# An antibody Fv against ATP synthase epsilon chain

The binder covers a patch of strands, loops and the edge of a helix on the ATP synthase epsilon chain of Chromobacterium violaceum. This surface mixes exposed hydrophobic side chains with acidic and basic ones.

Target sequence: MSKMRVEVVSTEQLIFSGEAEFVVAPATEGEIGVYPQHVPLLTRIKPGVLRLKVPGTKEEVLVAVSGGMMEVQPSLITVLADTAIRGEDLDEARANEAKRAAEDALKHATDDMSTAKAHAALAVAIAELKTLDYLKKRAH

Starting Fv: VH: QVQLVQSGAEVKKPGASVKVSCKAFGYEFTYDYIHWVRQAPGQGLEWVGWIRPKNGKTNYAQKFQGRVTMTRDTSISTAYMELSRLRSDDTAVYYCARGTIAGGQFQIWGQGTMVTVSS VL: DIQMTQSPSSVSASVGDRVTIACRASESIDDALNWYQQRPGKAPQLLIYATSYLQSGVPSRFSGSGSGTDFTLTINSLQPEDFATYYCQQYYNNRATFGGGTKLEIK

Modelled complex:
Amino acid sequence: MSKMRVEVVSTEQLIFSGEAEFVVAPATEGEIGVYPQHVPLLTRIKPGVLRLKVPGTKEEVLVAVSGGMMEVQPSLITVLADTAIRGEDLDEARANEAKRAAEDALKHATDDMSTAKAHAALAVAIAELKTLDYLKKRAH
Amino acid sequence: QVQLVQSGAEVKKPGASVKVSCKAFGYEFTYDYIHWVRQAPGQGLEWVGWIRPKNGKTNYAQKFQGRVTMTRDTSISTAYMELSRLRSDDTAVYYCARGTIAGGQFQIWGQGTMVTVSS
Amino acid sequence: DIQMTQSPSSVSASVGDRVTIACRASESIDDALNWYQQRPGKAPQLLIYATSYLQSGVPSRFSGSGSGTDFTLTINSLQPEDFATYYCQQYYNNRATFGGGTKLEIK
């Protein structure tokens, strides 16, 4: 199977740099699957799970993404994530605590800035919990 | 340039412990896995385990469970392997290696650290 | 852990020969198999990953094939620098297991 280069970057932090046989991304208009030699594409990412099929791996590499942009070129995919964390680095207790904290912050928000900050925190928690849920389903 | 640089040779007596270090250069240390692989003189390669520097999670080969501890210090991009209750058959060269995925492709290897266990 | 069995344990061959090394897994590992070359006194070097993908800089005379439990490394037209020990390594279960090695010696 052909392969393409994939780079996932979050706030100048490298999250993944390697090869993939395909990528599935949570684009704002629905999940999009990208194989090598895909036509050029630029799309916005919503909170969710980025899935990478790395050559030889049985399980996909998962990345929780809170949002951002994905640029597709025939042999290179670049994801500029707002925030991102690999699925193997997630902790369910921490992600649930982050969700509760974000929900509390939203209840207590008093202006546009504090409301936007609470929604950004919630997007992070939602992406992480979706990724953990995927990992749980995959294990069964 | 991406490389892994290991601590120097060690000579230990049976029953002691050894701690080997592996310092990463030229890449983001928390991006990859660090594996440890050993090779007794004249023998094949034997996987010891891995550590995920991002979160400190480890996975050890069954043979070493209970005797090996892998740690890391992300502030100095360094991984460590400590092997306790050493026996003469622990005499080997110990390598660290990096891979992008758990269990995966070891593209970059350290130079190796000779650990000799003798009375 | 998944057991990996290599054969032969050693092989004698001449420059220009075609050599085949086998690796067998104790259970299906799909295509999660790497091949390494190790010269005396040196760290191993990755040759092939995911059964058949050549690592960057590896000559095209090296090839890998197989799936499931049975895998093969083939070296076409042996060169003097190819005399070394070769290891297979599985990575299917987020763990690594090496084969016992195959020493390739000049005849």

Binder residues are marked HC (heavy chain) or LC (light chain), and unmarked residues belong to the target. Numbering is sequential along each chain and follows no antibody scheme. Structures and binding outcomes alike come from a predictive model, not from measurement.

At the start, HC Y31 lies along the strand from L14 to S17, while HC Y33, HC R52 and HC N55 meet the helical E88 and D89. The light chain covers the N-terminus, E19, E21 and the loop from P55 to K58. Each step makes replacements in the reference, the best design so far, and is compared with it.

## Step 1: HC R52→N and LC A32→E

With HC R52→N and LC A32→E, the design ranks far worse. The model cannot place it reliably. Losing the arginine's salt bridge to D89 may matter, as may putting a larger, charged residue beside G56.

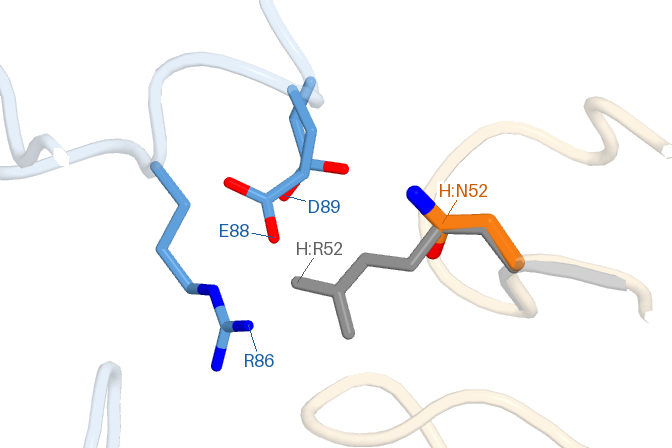
HC R52→N overlaid on the reference pose near R86, E88 and D89, with the old side chain gray, the new orange and target residues blue. The close-ups each come from a single predicted structure, whose polar contacts are dashed; a bond that most other predictions lack is treated as absent in the text.

## Step 2: HC I101→W and LC D30→T

Pairing HC I101→W with LC D30→T is predicted to be neutral, so neither is kept. Isoleucine rests on T57, while tryptophan also reaches F16, V54 and V61. However, the backbone hydrogen bond from HC T100 to R86 disappears, perhaps cancelling that gain. LC position 30 makes no lasting contact either way.

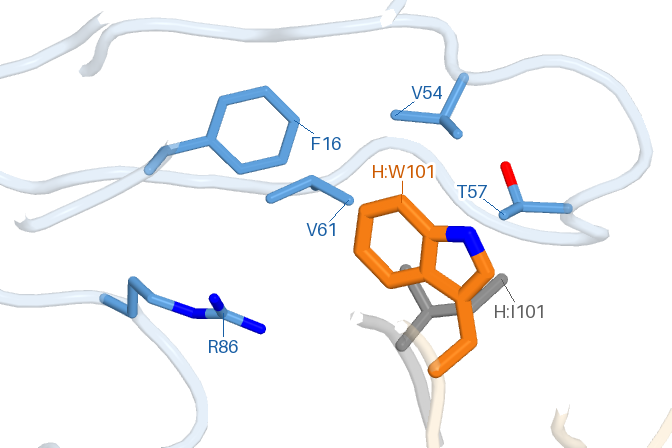
HC I101→W among F16, V54, T57, V61 and R86.

## Step 3: HC R52→H and LC Y49→K

HC R52→H and LC Y49→K make predicted affinity fall sharply. No dependable complex emerges. The old residues both pair with acids, HC R52 with D89 and the framework residue LC Y49 with E19, so either loss could be responsible.

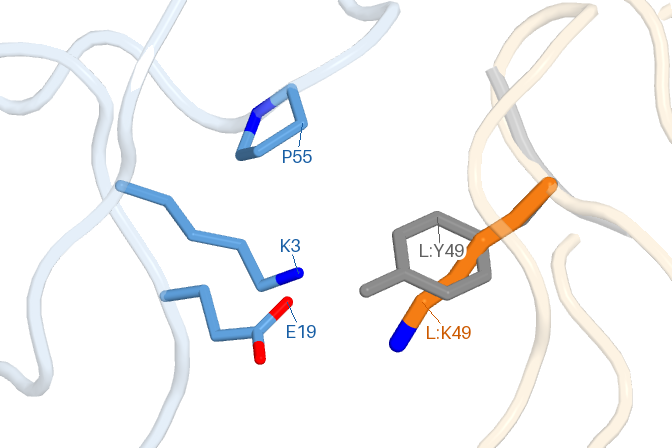
LC Y49→K overlaid on the reference pose near K3, E19 and P55.

## Step 4: LC Y49→N and LC A50→Q

The variant carrying LC Y49→N and LC A50→Q is predicted to bind much more weakly. Its placement is uncertain. Asparagine may be too short to reach E19, and glutamine may crowd P55, against which the small alanine sits.

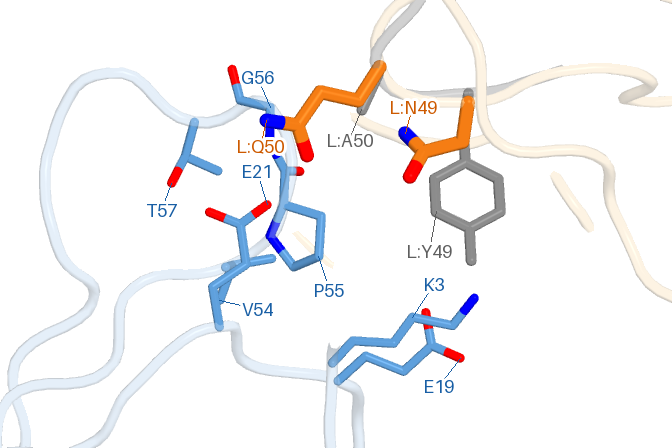
LC Y49→N and LC A50→Q overlaid on the reference pose near E19, E21 and P55.

## Step 5: LC D31→I and LC A32→Q

Together, LC D31→I and LC A32→Q are predicted to be strongly deleterious. Both original residues only graze G56, and the variant has no trustworthy pose. Contacts explain little here, though room beside the target loop may be limited.

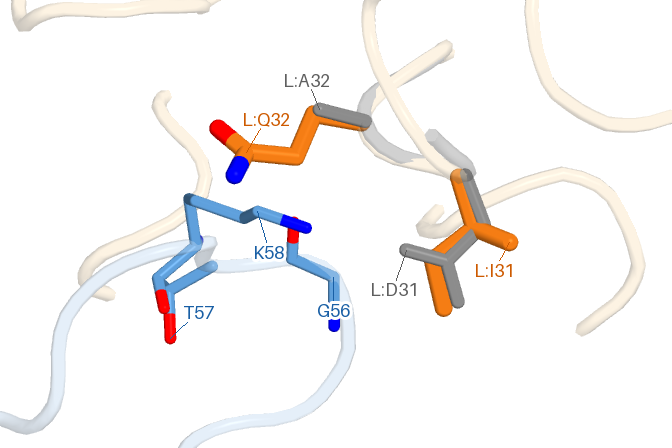
LC D31→I and LC A32→Q overlaid on the reference pose beside G56, T57 and K58.

## Step 6: HC Y31→I

With HC Y31→I, the Fv is predicted to bind more tightly and becomes the reference. Isoleucine keeps this CDR-H1 position against L14, I15 and F16. The tyrosine's hydrogen bond to the S17 backbone goes, and the isoleucine's backbone bonds to R86. A compact aliphatic side chain probably suits this hydrophobic strand while letting the main chain approach R86.

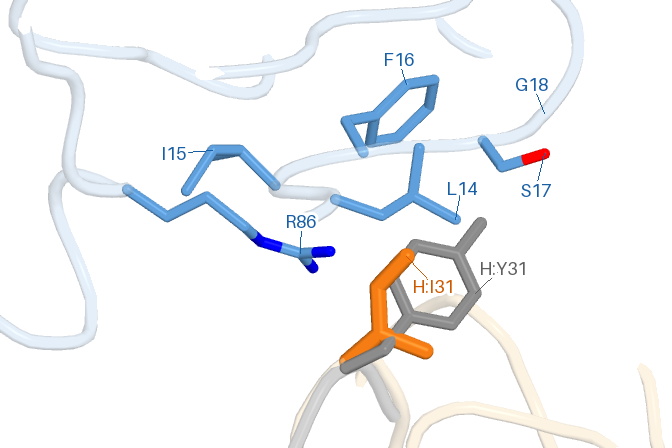
HC Y31→I beside L14, I15, F16, S17 and R86.

## Step 7: LC Y49→L and LC Y92→E

Combining LC Y49→L with LC Y92→E ranks far worse. The model finds no convincing arrangement. Leucine cannot reproduce the hydrogen bond to E19, and glutamate, although opposite in charge to K58, lacks the ring that lies against that lysine.

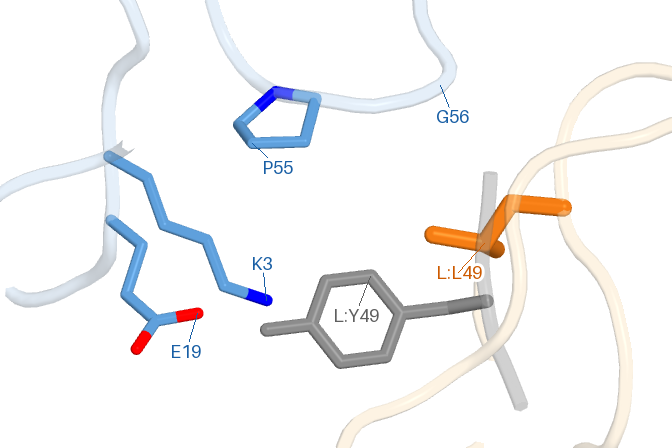
LC Y49→L near K3, E19, P55 and G56.

## Step 8: HC N55→W and LC Y53→K

After HC N55→W and LC Y53→K, predicted affinity falls. Tryptophan touches D89 without the asparagine's hydrogen bond. Lysine retains only P55, giving up the tyrosine's wider packing and its hydrogen bonds to E21 and the M1 backbone. Together these losses appear to outweigh a new contact between HC I101 and V54.

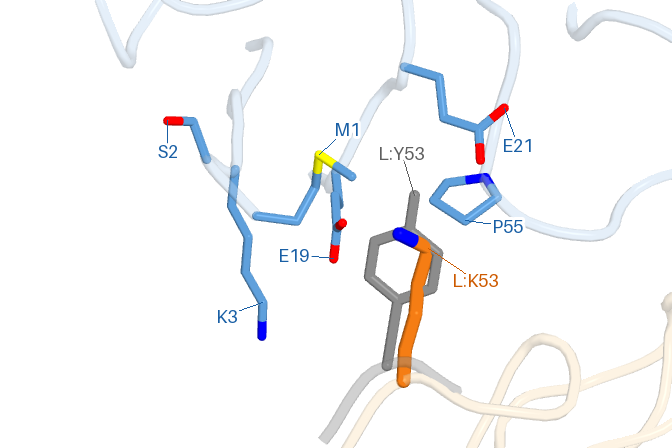
LC Y53→K near M1, K3, E21 and P55.

## Step 9: HC I31→Y and HC T100→W

HC I31→Y plus HC T100→W is predicted to be highly deleterious. No reliable pose remains. The variant differs from the starting Fv only by the tryptophan, which suggests that this residue is too bulky where threonine meets F16 and bonds through its backbone to R86.

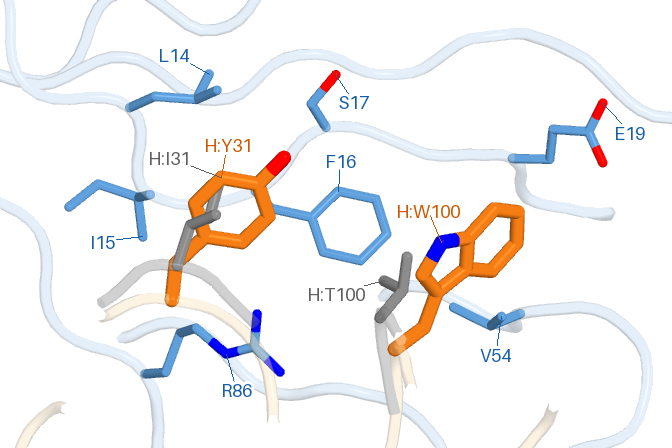
HC I31→Y and HC T100→W around F16, S17 and R86.

## Step 10: HC T100→Q and LC Y53→N

An Fv with HC T100→Q and LC Y53→N is predicted to bind far more weakly. Glutamine trades the F16 and R86 contacts for a hydrogen bond to the S17 backbone. Asparagine merely brushes K3, apparently too small to replace the tyrosine. A new bond from HC K57 to the E88 backbone does not rescue the pair.

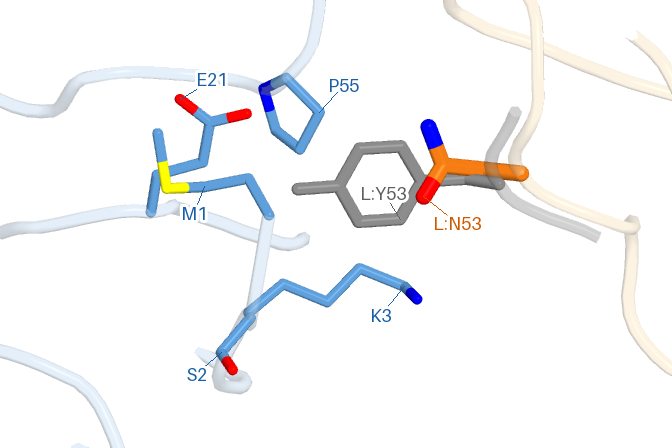
LC Y53→N near M1, K3, E21 and P55.

## Step 11: HC Q107→E and LC A32→E

HC Q107→E with LC A32→E ranks much worse. The complex is poorly defined. HC Q107 has no persistent target contact, and LC A32 only skims G56. Steps 1 and 5 also enlarge this alanine and fare similarly, hinting at crowding, but none changes it alone.

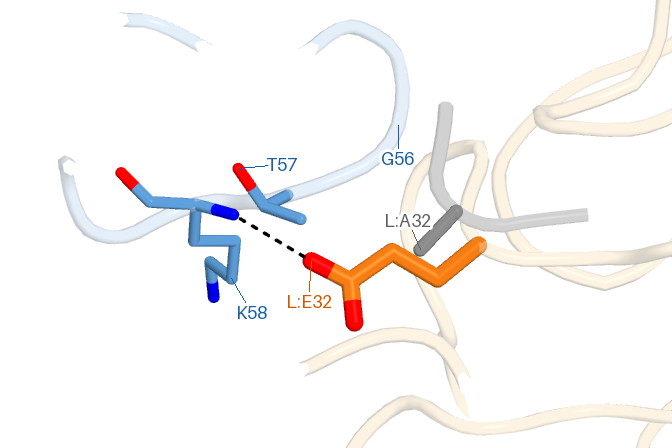
LC A32→E beside G56, T57 and K58.

## Step 12: HC E28→T and HC Q105→Y

With HC E28→T and HC Q105→Y, predicted affinity rises, and both enter the reference. HC position 28 has no stable contact before or after. Tyrosine gives up the glutamine's hydrogen bond to the P55 backbone and lightly touches E19, V54 and P55. These contacts do not explain the gain, and neither replacement can be credited separately.

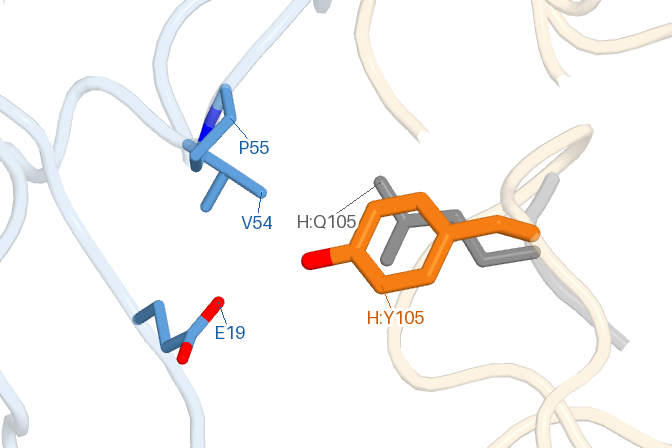
HC Q105→Y near E19, V54 and P55.

## Step 13: HC T100→L and LC Y53→I

Introducing HC T100→L and LC Y53→I makes predicted affinity fall steeply. The binder's position becomes uncertain. Isoleucine has no hydroxyl to bond with M1 or E21, and leucine may disturb the threonine's fit against F16 and R86.

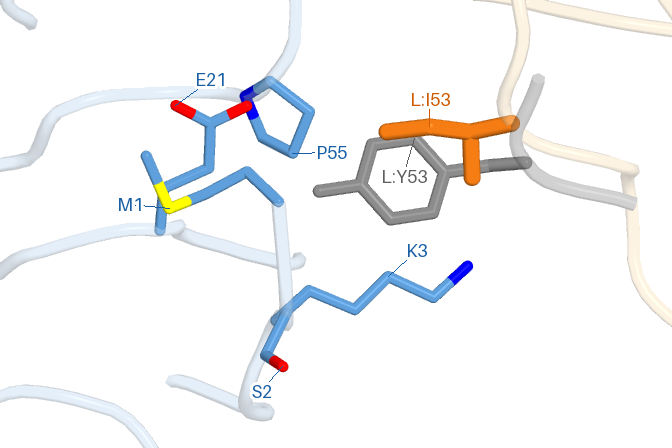
LC Y53→I near M1, K3, E21 and P55.

## Step 14: LC D31→S

LC D31→S ranks about the same and is not carried forward. Serine removes a negative charge close to E21 and makes glancing contact with G56. Any repulsion from the aspartate therefore seems to cost little.

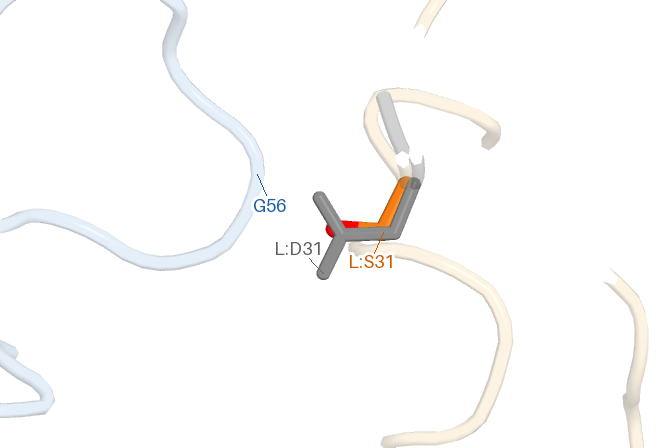
LC D31→S beside G56.

## Step 15: LC Y92→V

On its own, LC Y92→V is predicted to be deleterious. Valine scarcely reaches K58, suggesting that the lysine's long side chain is better served by a broad ring. Packing is also lost between HC I31 and S17 and between HC Y33 and E88, so the whole Fv may shift.

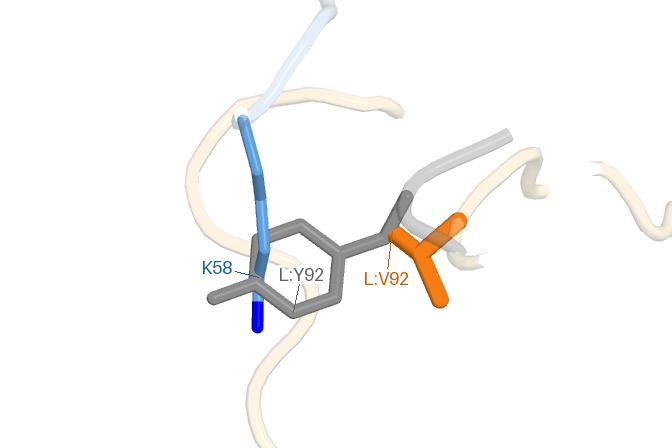
LC Y92→V beside K58.

## Step 16: HC I31→E and HC K54→R

The pair HC I31→E and HC K54→R ranks far worse. Glutamate keeps the backbone bond to R86 but loses the packing from L14 to S17, as might be expected of a charge facing a hydrophobic strand. Arginine gains a salt bridge to D89 but approaches the positive R86. HC Y33 also loses its hold on E88.

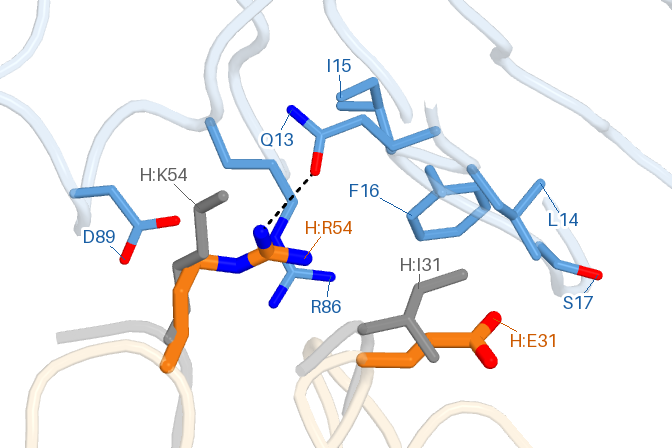
HC I31→E and HC K54→R near L14, I15, F16, R86 and D89.

## Step 17: HC I101→P and LC T51→A

HC I101→P with LC T51→A is predicted to be beneficial, and both are kept. Where isoleucine lies on V54 and T57, proline rests on F16 and bonds through its backbone to R86. HC R52 gains packing against E88, while LC A32 loses it against G56. Proline may stiffen CDR-H3 in a suitable shape. LC position 51 has no consistent target contact, but an indirect contribution cannot be excluded.

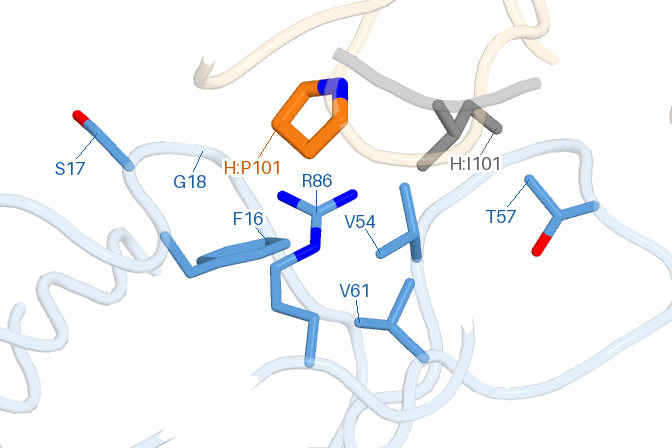
HC I101→P among F16, V54, T57 and R86.

## The resulting design

The best design comes from step 17 and ranks far better than the start. It carries HC E28→T, HC Y31→I, HC I101→P, HC Q105→Y and LC T51→A, and its interface is modelled with confidence.

Final Fv: VH: QVQLVQSGAEVKKPGASVKVSCKAFGYTFTIDYIHWVRQAPGQGLEWVGWIRPKNGKTNYAQKFQGRVTMTRDTSISTAYMELSRLRSDDTAVYYCARGTPAGGYFQIWGQGTMVTVSS VL: DIQMTQSPSSVSASVGDRVTIACRASESIDDALNWYQQRPGKAPQLLIYAASYLQSGVPSRFSGSGSGTDFTLTINSLQPEDFATYYCQQYYNNRATFGGGTKLEIK

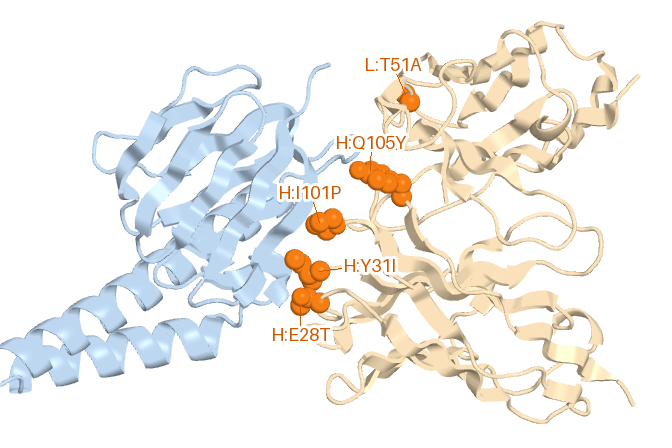
The final complex, with the target pale blue, the binder pale orange and side chains that differ from the start as orange spheres.

## What this target wants from a binder

The predictions favor compact hydrophobic side chains around F16, with backbone hydrogen bonds to R86. HC I31 is the clearest case, while HC P101 is supported only as part of a pair. Next to it, HC A102 covers V54 and T57. At the acidic E88 and D89, the favored designs offer hydrogen bond donors and positive charge through HC Y33, HC R52 and HC N55.

On the light chain, the predictions favor tyrosines: LC Y49 for E19, LC Y53 for the N-terminus and E21, and LC Y92 for K58. Of these, only LC Y92 is tested alone.

They disfavor charge at HC position 31 and larger residues at HC position 100 or LC positions 32 and 50, although most of that evidence comes from paired replacements. Adding contacts or removing a nearby like charge does not necessarily raise predicted affinity.